Researcher: The target is Host factor-I protein: MKYMHMFFDSILMYLEHYEMPCTFVLSNGKPLKGKVVGRDKYMIYVETEEKQHFLFKSNVMDVIPNEKIDLKTAKESVKNHLSKKTRSGI
The starting minibinder is: SRFERFNRILERYADKFLREARRLGIDISDAEFEREFERMLEAVNQRIFFGPDPNAPPDFLAAFRNGTAEELEAFLEAMLEDEFEEFVRRLQ

Modelled complex:
């Protein structure tokens, strides 16, 4: 993966921030279902219902968000909320 | 995997842009171009995830999960072409 690693940290940061449940596909093909609760230079901290897991980034082959995101509706809602706050401050 | 698919797209654009840069007369080694292409990717990454509205969900993840391969490629191409034009302008 020559170039895609450059976007990987940004994807993880997004998933952590929004607490999005994910399926992590590991290098052995095993799925792990959980959410990102932290990360560092080499590792991803994943919380399942039962445990915390510490995954080396190099062992993660895919990250699949569990829910379909309706970004059109979500973006409209967030933008409207922020606009209303800004205008109220005037 | 989705990451492997994206990586192949990016490798294809790296090869395309190097050939175009040399066709335009830019004297650049493979290693030098590799570093410049990585800087282009850093700029694209910044636009996708850290653009002027940090509170909006990144469109990239929606396209990554829900979009076709063609939609994802078109999205990347538009941003990469902008960065390549800037690169050419700096080195001509």
All structures and outcomes here come from computation, not from experiment.

What happens with E34R and E38A in the binder's second helix?

Modeller: Glu34 forms a salt bridge with target Lys2, and Glu38 rests against target Tyr3. The candidate ranks worse, with no reliable placement on the target. Arginine may repel the lysine, while alanine offers the ring little surface, but their effects can't be separated.

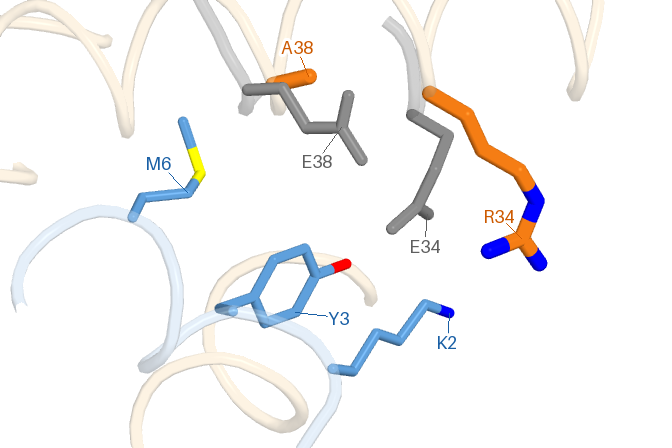
E34R and E38A near target Lys2, Tyr3 and Met6, with old side chains gray, new ones orange and target residues blue. These views use one predicted model apiece and draw its polar contacts as dashes; the text goes by what most predictions agree on, which may be fewer bonds.

Researcher: And N7D, in the first helix?

Modeller: Asn7 touches target Met1 and hydrogen-bonds to the backbone of Lys2, Tyr3 and Met4. The substitution is computed to be unfavorable here. No dependable complex emerges, so the contacts offer no explanation.

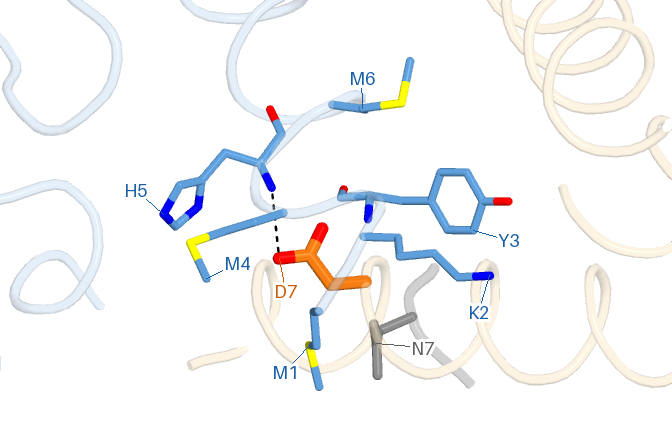
N7D beside target Met1 through Met6.

Researcher: What about L10A, E11A and R65F together?

Modeller: In the first helix, Leu10 meets target Tyr3 and Phe7, and Glu11 meets Tyr3. Arg65, in the third, hydrogen-bonds to the target backbone from Pro65 to Glu67. This is a predicted loss, and the binding mode becomes uncertain. Uncovering the aromatic rings or removing those bonds could each contribute.

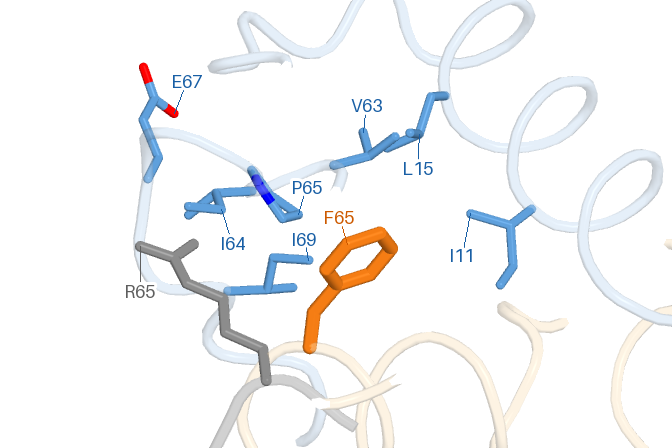
R65F overlaid on the earlier pose, near target Val63, Pro65 and Glu67.

Researcher: Suppose the only substitution is R65Y.

Modeller: That replaces the same backbone-bonding arginine, which also lies along target Lys68. The candidate ranks far better and becomes the working design. The binder shifts, and Tyr65 hydrogen-bonds to the backbone of target Val63 while touching Val63, Pro65 and Ile69. Tyrosine probably suits this site by pairing a ring for the nonpolar surface with a hydroxyl for the backbone.

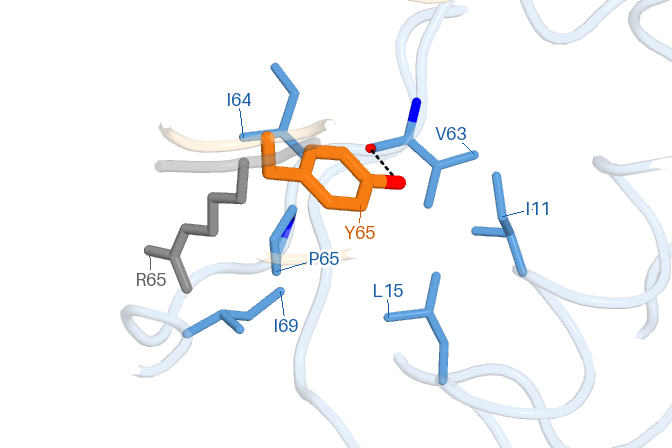
R65Y among target Val63, Pro65 and Ile69.

Researcher: How does E11M fare?

Modeller: Glu11 lies against target Tyr3. The substitution is predicted to be neutral and isn't kept. Methionine touches the same ring, suggesting that this contact doesn't depend on charge.

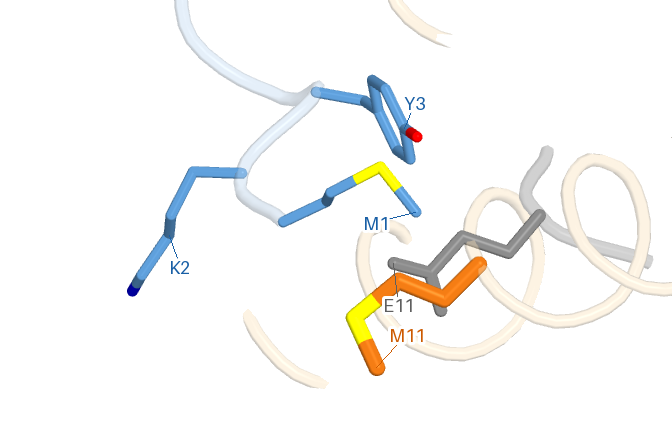
E11M next to target Lys2 and Tyr3.

Researcher: What if R2H is combined with N7D?

Modeller: Arg2, in the first helix, makes a salt bridge with target Asp62, and Asn7 bonds to the backbone of target Lys2 through Met4. The pair is computed to be favorable, and both carry forward. His2 hydrogen-bonds with Asp62, including through the backbone, while Asp7 keeps the asparagine's bonds. Aspartate is well suited to accepting bonds from backbone NH groups. It ranked worse earlier, so its effect may depend on His2 or Tyr65, or histidine may supply the gain.

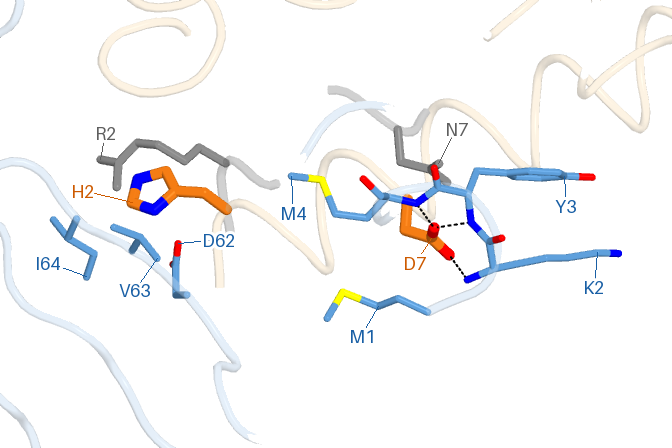
R2H and N7D with target Met1 through Met4 and Asp62.

Researcher: What do E34V and Y65K do?

Modeller: Glu34 pairs with target Lys2 and now hydrogen-bonds to Tyr3, while Tyr65 holds the backbone of target Val63. The predicted loss is large, leaving no trustworthy pose. Valine can't make glutamate's polar contacts and lysine lacks the ring, so two anchors may be disappearing at once.

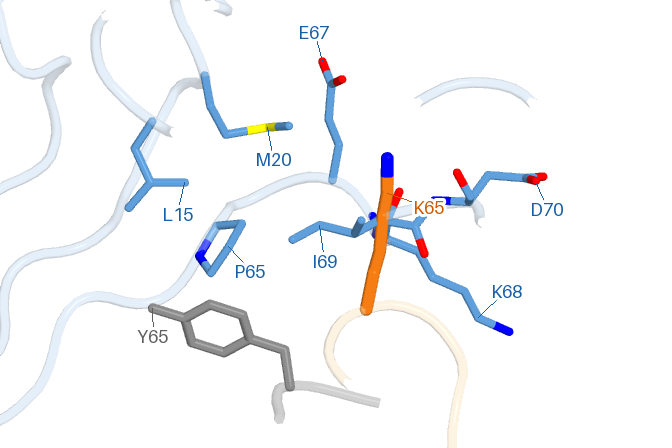
Y65K overlaid on the earlier pose, near target Pro65, Glu67 and Ile69.

Researcher: And P54I, in a binder loop?

Modeller: Pro54 has no consistent contact with the target. The candidate ranks about the same, so proline stays. Isoleucine finds no lasting partner either, which probably explains the indifference.

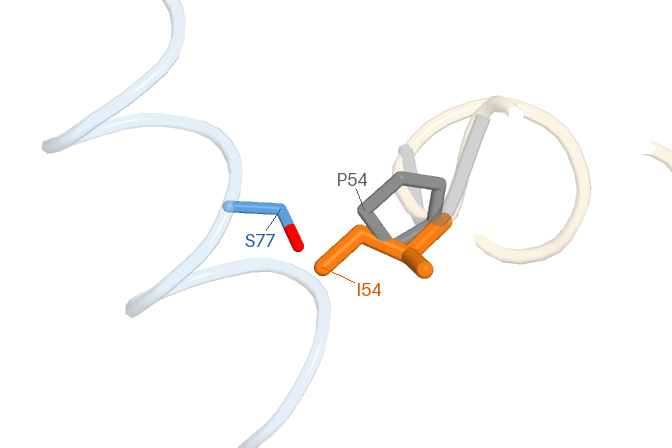
P54I with target Ser77.

Researcher: How about F3L, D59E and A63L?

Modeller: Phe3, in the first helix, sits among target Met1, Met4, Phe8 and Met61 through Val63. In the third helix, Asp59 only grazes target Leu71, and Ala63 has no regular partner. The set is predicted to be beneficial, and all three enter the working design. Leu3 keeps those neighbors except Val63, Glu59 hydrogen-bonds to target Ser77, and Leu63 reaches target Val78. The longer side chains plausibly help by engaging that target helix, though no single substitution can be credited.

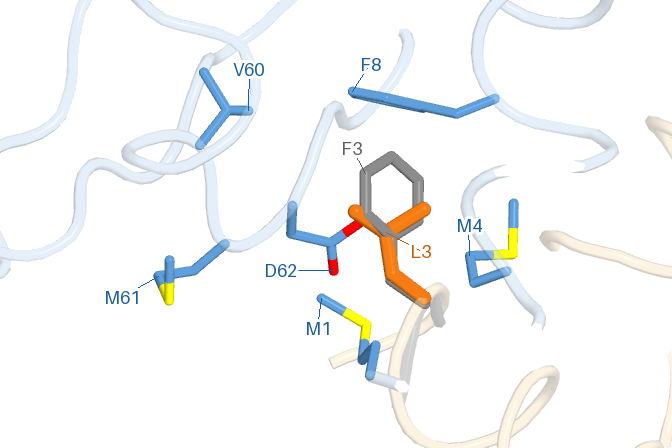
F3L among target Met1, Met4, Phe8 and Met61.

Researcher: What follows from L3F, P58E and Y65F?

Modeller: Leu3 occupies the pocket by target Met4 and Phe8, Pro58 in the third helix leans on target Tyr14, and Tyr65 bonds to target Val63. This candidate ranks worse. Phe3 adds target Val60 and Val63, and Glu58 trades Tyr14 for Ala74 and a hydrogen bond to Tyr18. Phe65 touches target Ile11, Leu15, Pro65 and Ile69 but has no hydroxyl for the backbone bond, which is one possible cause.

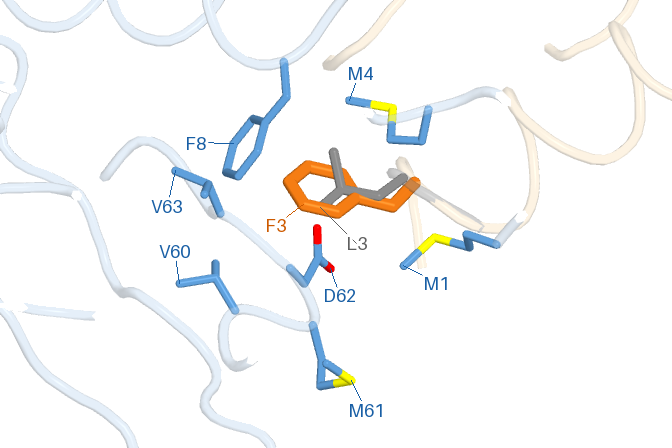
L3F near target Met4, Phe8, Val60 and Val63.

Researcher: And Y65F paired with D7N?

Modeller: Tyr65 bonds to the backbone of target Val63, and Asp7 to that of target Lys2 through Met4. The combination is predicted to be deleterious. Asn7 preserves its backbone bonds, whereas Phe65 again exchanges a hydrogen bond for nonpolar contacts. That points toward the missing hydroxyl, although losing aspartate's charge could also matter.

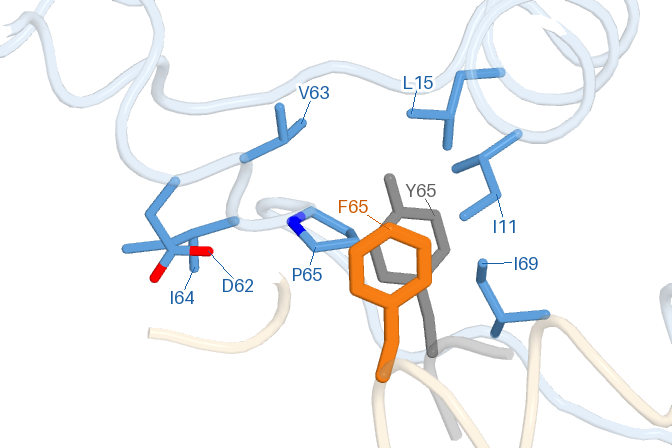
Y65F amid target Ile11, Leu15, Val63 and Pro65.

Researcher: What about A14H with Y65K?

Modeller: Ala14, in the first helix, touches target Tyr3, and Tyr65 lies over target Val63 and Pro65. The result is computed to be strongly unfavorable. His14 still meets Tyr3. Lys65 bonds to the backbone of target Pro65 and Glu67, much as the original arginine did, and binder Phe64 loses target Met4 and Ile11. A flexible cation seems a poor stand-in for tyrosine, but histidine may share the blame.

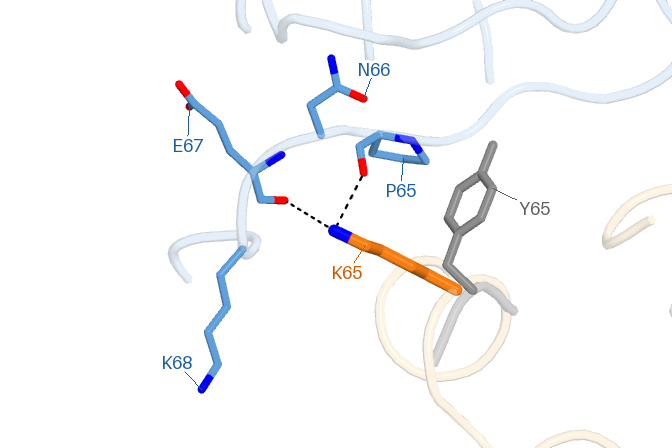
Y65K beside target Pro65 through Lys68.

Researcher: How do P58Q and E59D compare?

Modeller: Pro58 contacts target Tyr14, and Glu59 hydrogen-bonds to target Ser77. Together the substitutions give a predicted gain, and both are kept. Gln58 retains Tyr14 and adds target Ile69, while the restored Asp59 bonds to target Thr73 and the backbone of Ala74. Glutamine's reach and aspartate's shorter span may fit the third helix more snugly against the target.

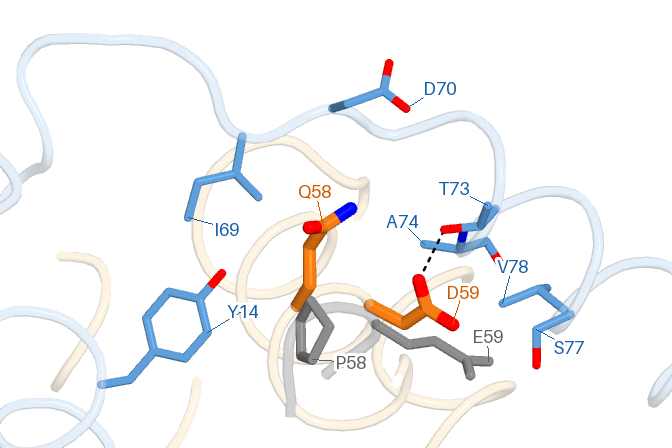
P58Q and E59D with target Tyr14, Ile69, Thr73 and Ala74.

Researcher: What does L3F do by itself?

Modeller: Leu3 is surrounded by target Met1, Met4, Phe8, Met61 and Asp62. The ranking is essentially unchanged, so leucine remains. Phenylalanine adds target Val63, but other contacts slip, including binder Ser1's bond to the Met61 backbone. The pocket appears to accept either residue, so the earlier results involving this swap probably owed more to the accompanying substitutions.

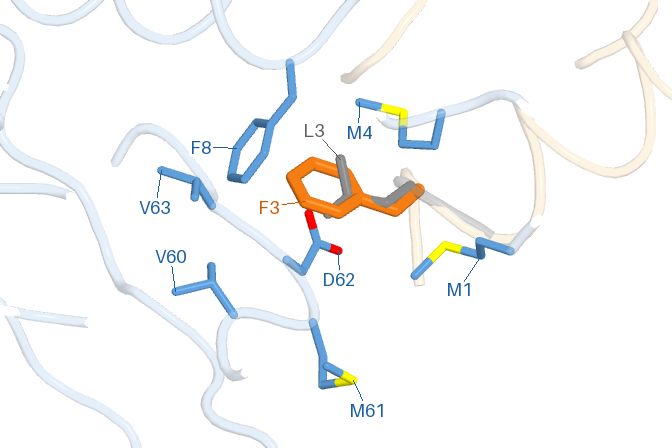
L3F with target Met1, Met4, Phe8 and Val63.

Researcher: And E34W, E38M and L41F, along the second helix?

Modeller: Glu34 makes polar contacts with target Lys2 and Tyr3. Glu38 and Leu41 cover target Tyr3 and Met6, with Leu41 also reaching Phe7. The trio ranks worse. Met38 and Phe41 keep the same partners, but Trp34 merely rests on Tyr3, without the salt bridge or hydrogen bond. Extra nonpolar bulk apparently doesn't make up for them, and it may also disturb the first helix, which loses some contacts.

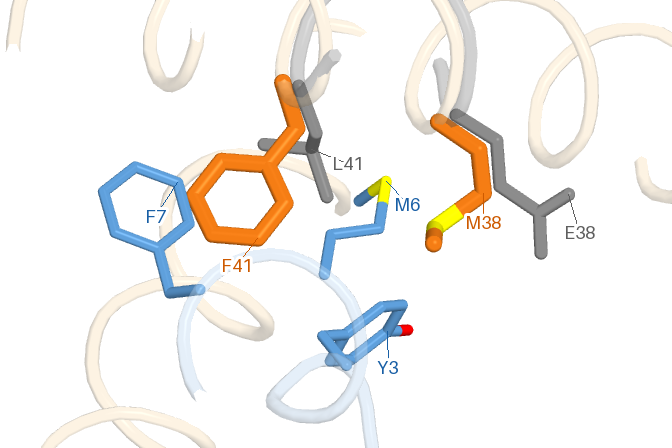
L41F and E38M against target Tyr3, Met6 and Phe7.

Researcher: What is the effect of L3Y and I48Y?

Modeller: Leu3 fills the pocket by target Met4 and Phe8, and Ile48, in the second helix, just brushes target Phe7. They are predicted to be strongly deleterious. Tyr3 of the binder keeps the pocket contacts and bonds to the backbone of target Val63, while Tyr48 finds no steady partner. Binder Ser1, His2 and Leu10 each lose contact with a neighbor. Since phenylalanine is tolerated at position 3, the added hydroxyl or the bulk at 48 may be responsible, but the contacts don't settle it.

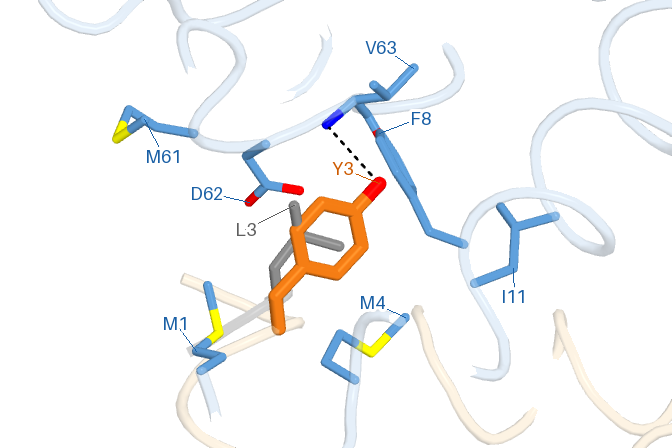
L3Y near target Met4, Phe8 and Val63.

Researcher: What about H2A with E71Q?

Modeller: His2 hydrogen-bonds to target Asp62 and touches Ile64. Glu71, in the fourth helix, forms a salt bridge with target Lys75. The pair is computed to be unfavorable. Ala2 hardly reaches Asp62, and Gln71 only skims Lys75 and Val78. Each removes a polar link, so either could account for the drop.

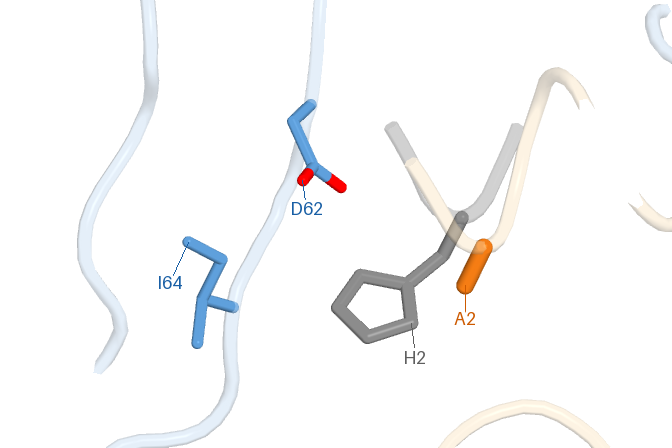
H2A beside target Asp62 and Ile64.

Researcher: And L41Y, L61E and Y65F?

Modeller: Leu41 contacts target Tyr3, Met6 and Phe7. Leu61, in the third helix, contacts target Ile11 and Tyr14, and Tyr65 bonds to target Val63. The candidate ranks far worse and has no credible docked arrangement. Putting a charge against nonpolar residues, crowding position 41 and dropping the hydroxyl at 65 are all plausible costs.

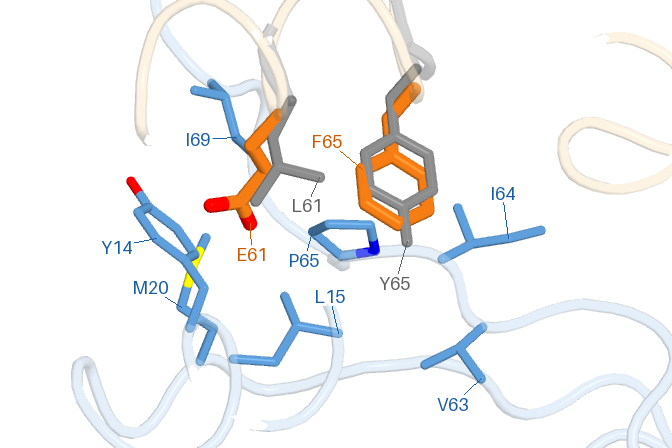
L61E and Y65F overlaid on the earlier pose, near target Tyr14, Leu15 and Val63.

Researcher: Which design comes out best overall?

Modeller: The working design carrying R2H, F3L, N7D, P58Q, A63L and R65Y, with Asp59 back as it began. It ranks far better than the start, and its interface is predicted with confidence.
Its sequence is: SHLERFDRILERYADKFLREARRLGIDISDAEFEREFERMLEAVNQRIFFGPDPNAPQDFLALFYNGTAEELEAFLEAMLEDEFEEFVRRLQ

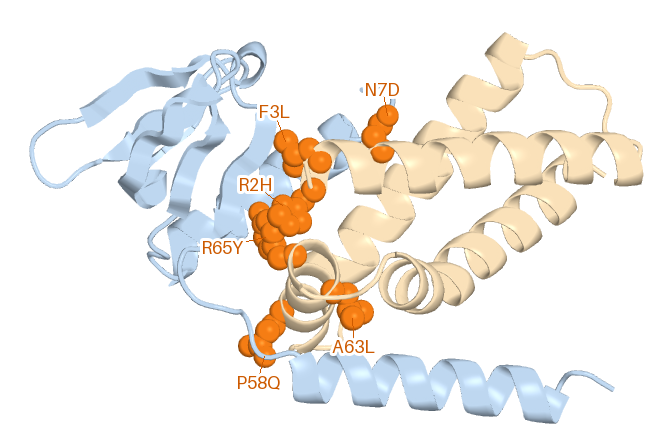
The final complex, with the target pale blue, the binder pale orange and side chains that differ from the start as orange spheres.

Researcher: What does this target want from a binder?

Modeller: The predictions most clearly favor tyrosine at binder position 65, with its ring against target Pro65 and a hydrogen bond to the Val63 backbone. It is the only substitution that gives a gain alone.

They also favor a nonpolar core: leucine or phenylalanine at 3 for the pocket by target Met4 and Phe8, Leu10 and Leu41 over target Tyr3 and Phe7, Leu61 against target Ile11 and Tyr14, and Leu63, which ends up by target Leu71 and Ala74.

Around that core, the favored design has matched polar partners. His2 meets target Asp62, Asp7 holds the target's N-terminal backbone, and Glu34 and Glu71 pair with target Lys2 and Lys75. Gln58 spans target Tyr14 and Ile69, and Asp59 bonds to target Thr73. Support for these comes mostly from combined substitutions, so it is less certain.

Positions 11 and 54 tolerate the replacements tried. With the same caution about combinations, the predictions argue against lysine or phenylalanine at 65, removing the acid at 34, charge at 61, and tyrosines at 3 and 48 together.